An isoleucine lies on a β-strand at the centre of this site, with the binder's CDR2 loop gathered around it. It belongs to the target, a cupin 2 conserved barrel domain-containing protein from Candidatus Levybacteria bacterium RIFCSPLOWO2_01_FULL_36_13. The binder is a 113-residue nanobody, numbered sequentially rather than by an antibody scheme. Every structure and binding effect described here is computed, not measured.

Target sequence: MAERIEKDGVLFAIIHRKDDWAEGLDFITPDELFLQVGTFWYEEGKRCKPHQHIFNKRPNHLTQECNIVLSGSLCVTLYDEGCEFRSVILNAGDLMVMIAGGHGFEILEPDTKIVECKNGPFISVEKDKKPILTYLCGQGAT

Starting nanobody: DVQLVESGGGLVQPGGSLRLSCAASESNFRRYNYAWYRQGPGEQRELVAVITMSGEIKYADSVKGRFTISRDNAKNMVYLLMSNLRPEDTAVYYCNRLSEEPWGQGTQVTVSS

Structure prediction before any mutation:
Amino acid sequence: MAERIEKDGVLFAIIHRKDDWAEGLDFITPDELFLQVGTFWYEEGKRCKPHQHIFNKRPNHLTQECNIVLSGSLCVTLYDEGCEFRSVILNAGDLMVMIAGGHGFEILEPDTKIVECKNGPFISVEKDKKPILTYLCGQGAT
Amino acid sequence: DVQLVESGGGLVQPGGSLRLSCAASESNFRRYNYAWYRQGPGEQRELVAVITMSGEIKYADSVKGRFTISRDNAKNMVYLLMSNLRPEDTAVYYCNRLSEEPWGQGTQVTVSS
Repeated sequence: MAERIEKDGVLFAIIHRKDDWAEGLDFITPDELFLQVGTFWYEEGKRCKPHQHIFNKRPNHLTQECNIVLSGSLCVTLYDEGCEFRSVILNAGDLMVMIAGGHGFEILEPDTKIVECKNGPFISVEKDKKPILTYLCGQGAT
Repeated sequence: DVQLVESGGGLVQPGGSLRLSCAASESNFRRYNYAWYRQGPGEQRELVAVITMSGEIKYADSVKGRFTISRDNAKNMVYLLMSNLRPEDTAVYYCNRLSEEPWGQGTQVTVSS
């Protein structure tokens, strides 16, 4: 099943590998996240009845991402307060939900194609993210 | 600055083996991801193998099953064990952090009868 990456009681990310699929509907993410991710794997002929979502105000104060690797491979490094603590490799068919902390990507193969889904609205890069200065690891944010 | 010194290259016959070593001069070695790259004559540099700080490993398809990357965090060393070598493996081999940094001199591997 999907792997949870936790540190110091904080859920940083969830990895769903191509071999983690379960038949039916599988909710990968806890309900409280601003980005919700689930997987659907039904037999041919399954009918999902039409429906419409209704108006629902929700707090949404942190961008979360789901990165789905369609081809190639990706190295993802996770950061806690500017310090890297985990690096994982994602291959075609894998996805990763970025929940908290920082992250960086390194493309490992030519023709790597990734779909990235984020909660919004998007306003600007400057209001959404800041660089991580890894040489300052172990120093508080100032 | 990080300095990485590659060694262990040489001339070897097809089917032979070599073990490359990479010595890193840095106090935070265990926090970094490392990779071996190679550049053959007239070719672009290509990624050969990756080992992450968490121990995950990726190989290029051309070397999968023949090469083994490993690391020793106590000695600040990265290794590449190359087995069943082919003439196509002839290249200068470089070790570097997976993030972009200056390249060292590399170590020459030549596979020839």

That isoleucine is Ile89, in a stretch of target running from Glu84 to Asn91. The nanobody's CDR1 meets the Glu84 end, while its CDR3 lies over the target's Cys75, Glu106 and Leu108. Each step makes substitutions in the nanobody's parent sequence, the best design up to that point.

## Step 1

With Glu56 to Ile, Ile57 to Ala, Leu98 to Val and Ser99 to Lys, predicted binding deteriorates sharply. No reliable complex emerges, and the parent stays. Its Glu56 forms salt bridges with the target's Arg17 and Arg86, which isoleucine cannot do. That is a plausible cause, though shortening Leu98 could also loosen the packing over the target's Cys75 and Leu108.

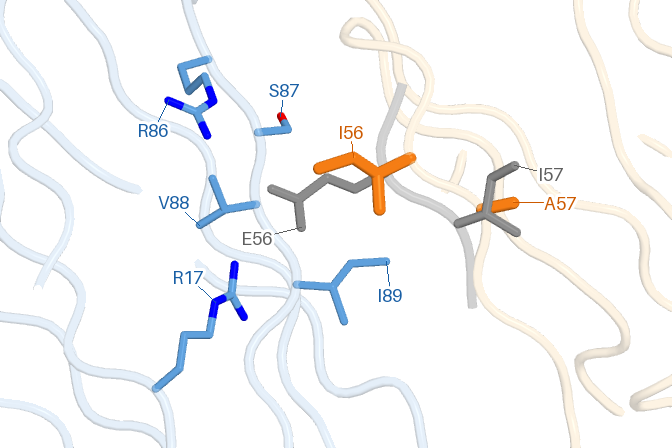
Glu56 to Ile and Ile57 to Ala, laid onto the parent's pose near the target's Arg17, Arg86 and Ile89, with old side chains gray, new ones orange and target residues blue. In every panel, a dashed line is a polar contact in that particular model; the text goes by what most predictions agree on, which may be fewer bonds.

## Step 2

With Arg31 to Lys, Thr52 to Ile, Ser54 to Met and Ile57 to Leu in place, modelled binding is much weaker than the parent's. The variant cannot be placed with confidence and is dropped. Thr52 and Ser54 both hydrogen-bond to the backbone of the target's Ser87, and their replacements have no hydroxyl, so the loop may lose its grip on the strand.

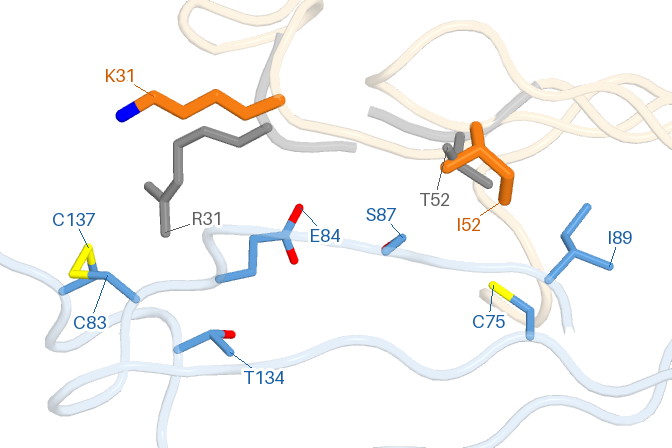
Thr52 to Ile and Arg31 to Lys, with the target's Glu84, Ser87, Ile89 and Cys137.

## Step 3

Gly55 to Leu with Ser99 to Asp: predicted binding deteriorates, and the parent is kept. Gly55 has no steady contact, and Ser99 only grazes the target's Glu106. The variant's position is uncertain, and these sparse contacts do not explain the decline.

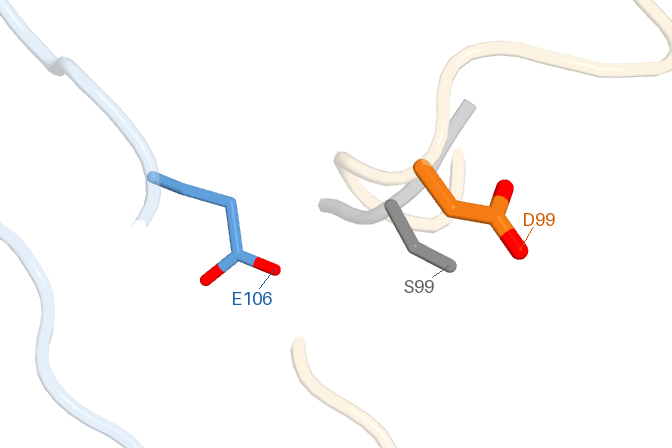
Ser99 to Asp beside the target's Glu106.

## Step 4

Carrying Arg31 to Asn, Glu56 to Ser, Lys58 to Arg and Leu98 to Gly, the nanobody is expected to attach far less firmly. There is no dependable model of the complex, and nothing is carried forward. Arg31 gives up the charge that pairs with the target's Glu84, Glu56 the charge that pairs with its arginines, and Leu98 its whole side chain. Any of these losses could be responsible.

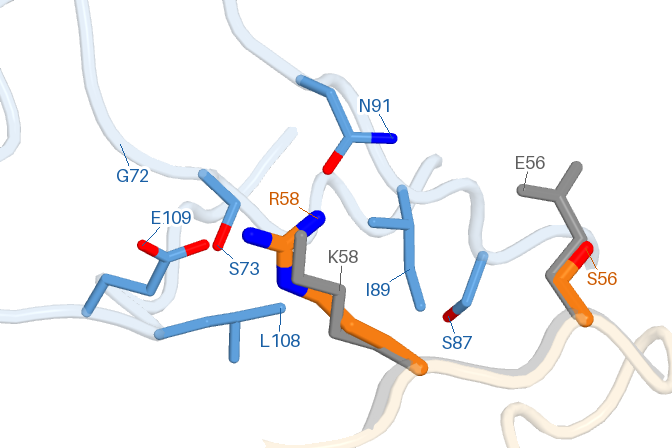
Lys58 to Arg and Glu56 to Ser, laid onto the parent's pose near the target's Ile89, Asn91 and Glu109.

## Step 5

For Val50 to Ile with Leu98 to Asn, computed binding strength is lower than the parent's. The variant has no clear placement and is set aside. Val50 only brushes the target, whereas Leu98 rests on its Cys75, Glu106 and Leu108. A polar amide probably suits that partly hydrophobic patch less well.

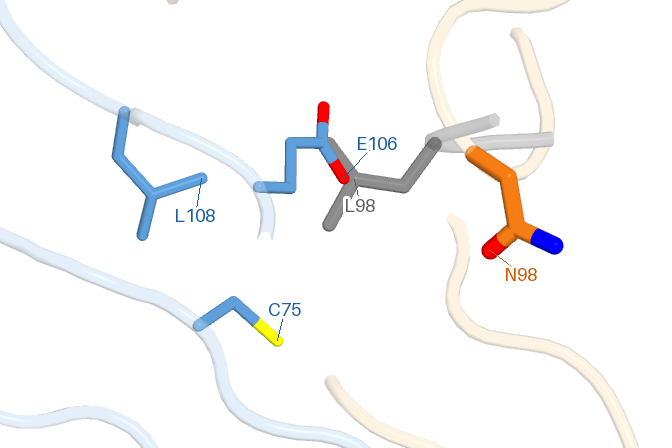
Leu98 to Asn, with the target's Cys75, Glu106 and Leu108.

## Step 6

With Met53 to Leu, Lys58 to Trp, Ser99 to Asp and Glu101 to Ser, predicted binding improves. This becomes the parent sequence.

Lys58 touched the target's Ile89, hydrogen-bonded to Asn91 and paired with Glu109. Trp58 gives up those polar bonds but spreads across the target's Ser73, Ile89, Leu108 and Glu109, and hydrogen-bonds to Ser73. Covering hydrophobic surface with an indole may be worth more than an exposed salt bridge.

Leu53 adds the target's Arg86 and Ser87 to the Glu84 and Phe85 that methionine touched. Asp99 lies against the target's Glu106 despite their like charges, Ser101 stays clear of the interface, and Glu56 stops packing against the target's Ile89. The tryptophan is an attractive explanation, but it is not tested alone.

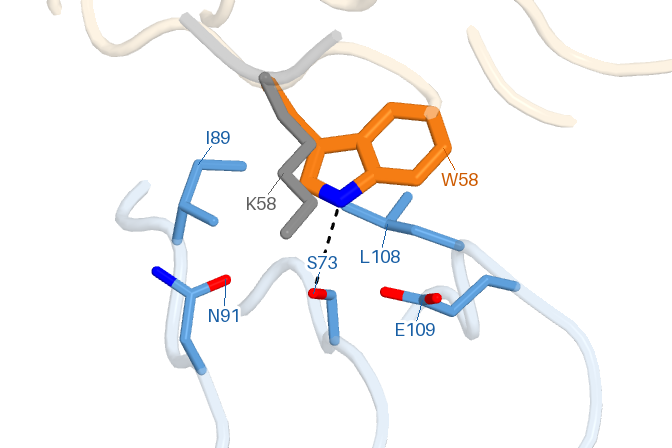
Lys58 to Trp among the target's Ser73, Ile89, Asn91, Leu108 and Glu109.

## Step 7

With Tyr32 to His and Ser54 to Asp in place, modelled binding is much weaker. No convincing complex forms, so the parent stands. Tyr32 hardly reaches the target's Glu84, which makes Ser54 the likelier cause. Aspartate would bring a charge up to the target's Ser87 backbone and, unlike serine, has no hydroxyl to donate a hydrogen bond.

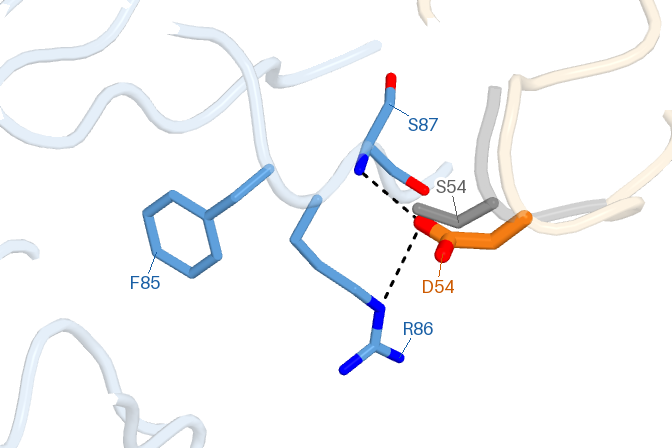
Ser54 to Asp beside the target's Phe85, Arg86 and Ser87.

## Step 8

Asn28 to Ile with Asn33 to Tyr: predicted binding falls steeply. The variant lacks a trustworthy placement and is discarded. Asn28 makes no lasting contact, but Asn33 hydrogen-bonds to the target's Thr77 and Ser87. A tyrosine ring is probably too bulky to take over from that short amide.

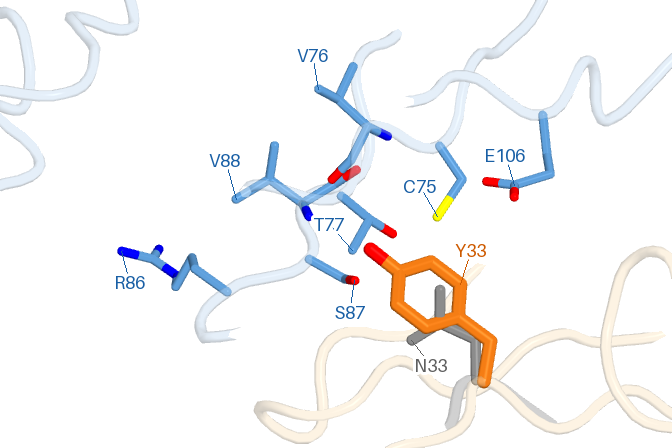
Asn33 to Tyr, laid onto the parent's pose near the target's Thr77 and Ser87.

## Step 9

Carrying Asn28 to Ala and Leu98 to Arg, the nanobody is expected to attach less firmly, and the parent remains. Position 28 still sits away from the target. Arg98 makes a salt bridge with the target's Glu106 but loses leucine's contacts with Cys75 and Leu108, and Asn33 loses its hydrogen bond to the target's Thr77. The new ion pair apparently does not repay these losses.

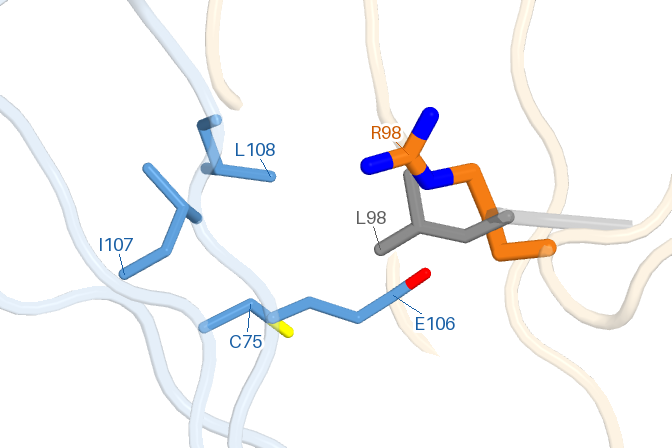
Leu98 to Arg, with the target's Cys75, Glu106 and Leu108.

## Step 10

For Leu53 to Met, Ser54 to Asp, Ile57 to Thr and Trp58 to Lys, computed binding strength is far lower. The complex is poorly defined, and the parent is retained. Positions 53 and 58 return to their starting residues, giving up the indole's broad contact. Asp54 again removes the hydroxyl beside the target's Ser87, so there is more than one suspect.

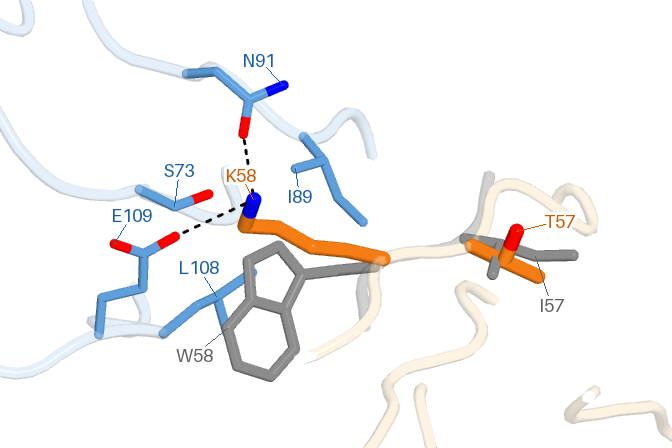
Trp58 to Lys and Ile57 to Thr, with the target's Ser73, Ile89, Leu108 and Glu109.

## Step 11

With Val50 to Glu and Trp58 to Lys, predicted binding deteriorates markedly. The variant finds no settled position and is not kept. Val50 lightly touches the target's Leu108, which Trp58 also covers. Putting charges at both positions probably suits this hydrophobic surface poorly.

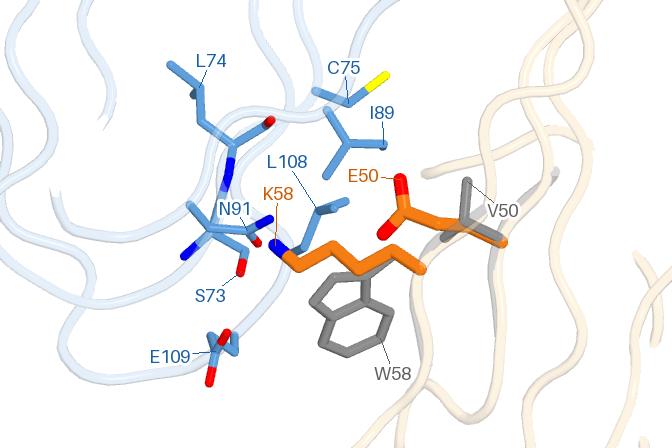
Trp58 to Lys and Val50 to Glu, laid onto the parent's pose near the target's Ser73, Ile89 and Leu108.

## Step 12

With Asn28 to Arg, Arg31 to Tyr, Leu53 to Ile and Leu98 to Arg in place, modelled binding is much weaker. Its geometry is unresolved, and the parent is unchanged. In the parent, Arg31 pairs with the target's Glu84, packs against Cys137 and hydrogen-bonds to the Thr134 backbone. Tyrosine cannot supply that charge, though the arginine at 98 and the β-branch at 53 may also contribute.

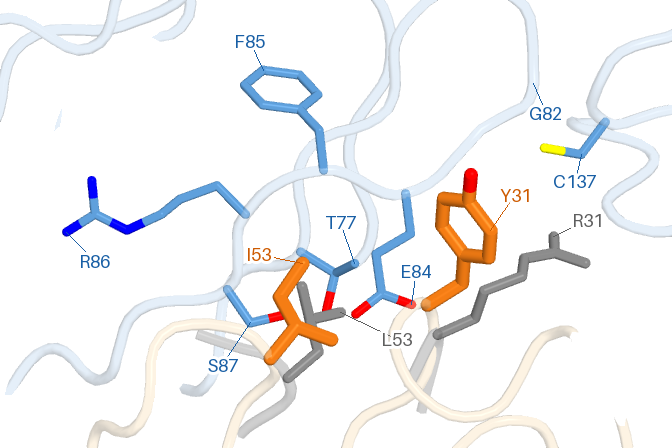
Leu53 to Ile and Arg31 to Tyr, with the target's Glu84, Phe85, Arg86 and Cys137.

## Step 13

Tyr32 to Asn, Asn33 to Ile, Leu98 to Arg and Asp99 to Tyr: predicted binding drops heavily. This variant, too, has no credible placement and is left behind. Isoleucine cannot reproduce the Asn33 side chain's hydrogen bonds to the target's Thr77 and Ser87, which probably compounds the loss of Leu98.

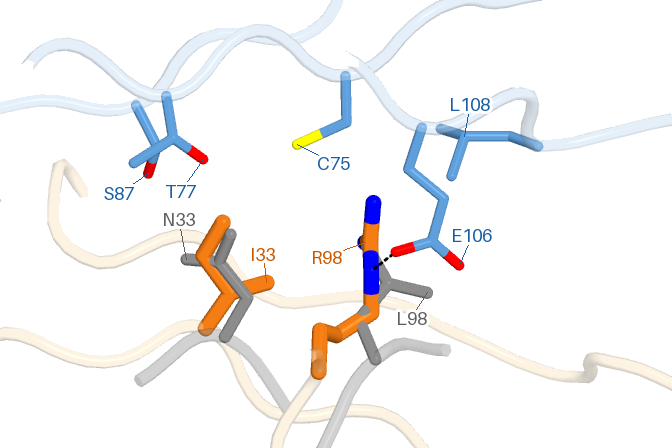
Leu98 to Arg and Asn33 to Ile, with the target's Cys75, Thr77, Ser87 and Glu106.

## Step 14

Carrying Tyr32 to Lys and Leu53 to Met, the nanobody is expected to attach more firmly, and both substitutions enter the parent sequence. Where tyrosine only skimmed the target's Glu84, Lys32 forms a salt bridge with it. Arg31 gives up its own bridge and its bond to the target's Thr134, and hydrogen-bonds to the Glu84 backbone instead. Glu56 regains contact with the target's Ile89.

Met53 touches the same residues as leucine did, so the wider contact seen in step 6 is not specific to leucine. The gain plausibly comes from engaging both the side chain and backbone of the target's Glu84, although the substitutions are not separated.

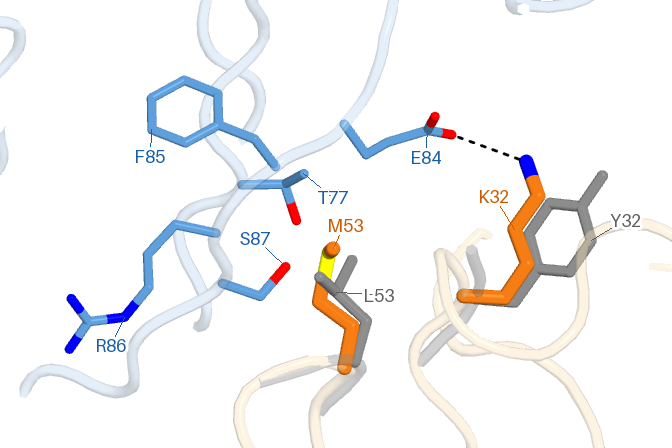
Leu53 to Met and Tyr32 to Lys, with the target's Glu84, Phe85, Arg86 and Ser87.

## Step 15

For Gly55 to Leu with Ile57 to Val, computed binding strength is higher, and this becomes the parent. Leu55 has no steady contact, and Val57, like isoleucine, only grazes the target's Ile89. The contacts do not explain the gain, which might reflect the shape of CDR2. Leu55 and Asp99, unfavorable as a pair in step 3, now coexist, so their effect seems to depend on the surrounding sequence.

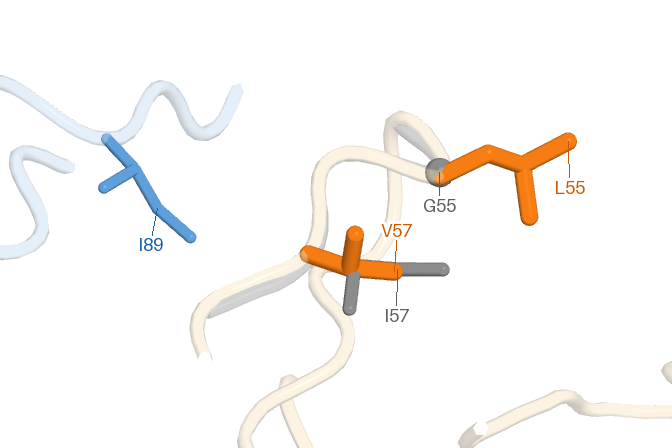
Ile57 to Val and Gly55 to Leu near the target's Ile89.

## Step 16

With Ser54 to Ala and Val57 to Thr, predicted binding deteriorates sharply, and the parent holds. Thr57 keeps the same faint contact as valine. Ala54 loses the hydrogen bond to the target's Ser87 backbone, Thr52 loses its bond there too, and Glu56 loses its salt bridge to the target's Arg86. Alanine adds no bulk, which suggests that the serine hydroxyl itself holds this part of the loop in register.

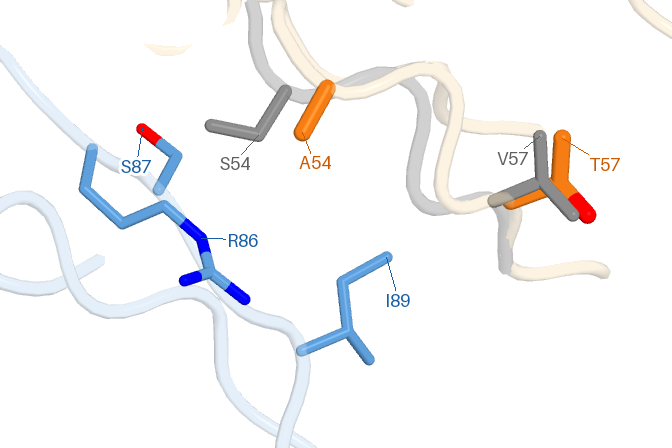
Ser54 to Ala and Val57 to Thr, with the target's Arg86, Ser87 and Ile89.

## Step 17

With Met53 to Ser, Ser54 to Trp, Val57 to Tyr and Leu98 to Lys in place, modelled binding is much weaker. No reliable complex results, and the parent is kept. Serine is probably too short to cover the target's Glu84 to Ser87 as Met53 does, tryptophan replaces the Ser54 hydroxyl with a large ring, and lysine brings charge to the patch under Leu98. Their effects cannot be disentangled.

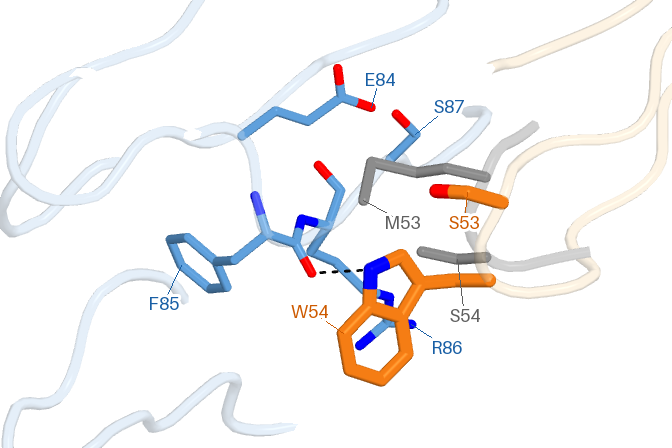
Met53 to Ser and Ser54 to Trp, with the target's Glu84, Phe85, Arg86 and Ser87.

## What this target wants

The best design is the one from step 15: DVQLVESGGGLVQPGGSLRLSCAASESNFRRKNYAWYRQGPGEQRELVAVITMSLEVWYADSVKGRFTISRDNAKNMVYLLMSNLRPEDTAVYYCNRLDESPWGQGTQVTVSS

It differs from the start by Tyr32 to Lys, Gly55 to Leu, Ile57 to Val, Lys58 to Trp, Ser99 to Asp and Glu101 to Ser. Its predicted binding is far better than the start's, with moderate confidence in the modelled interface.

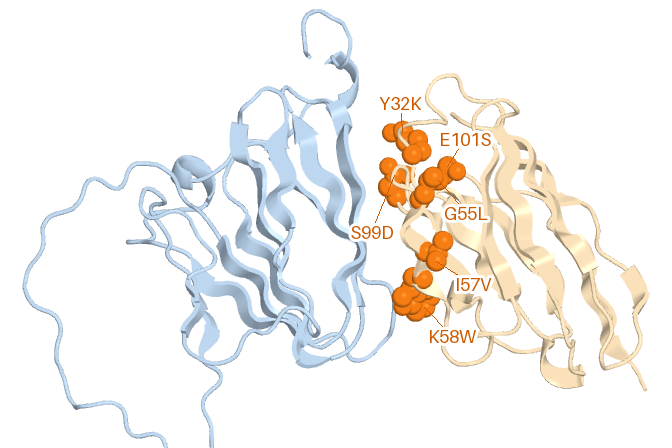
The final complex, with the target pale blue, the nanobody pale orange and side chains that differ from the start as orange spheres.

The predictions favor small polar residues around the target's Ser87: Thr52 and Ser54 bonding to its backbone, and Asn33 bridging it and Thr77. They favor charge on either side, with the binder's Arg31 and Lys32 at the target's Glu84, and its Glu56 at the target's Arg17 and Arg86. Methionine or leucine at binder position 53 covers the strand between them.

Over the target's Cys75, Ile89 and Leu108, the predictions favor hydrophobic cover, from Trp58 and Leu98 with support from framework Leu47. They argue against replacing Ser54, putting bulky or hydrophobic residues at 33, removing the acid at 56, or making 98 smaller, polar or charged, even for a new salt bridge. Every variant here combines substitutions, so each of these preferences remains an inference.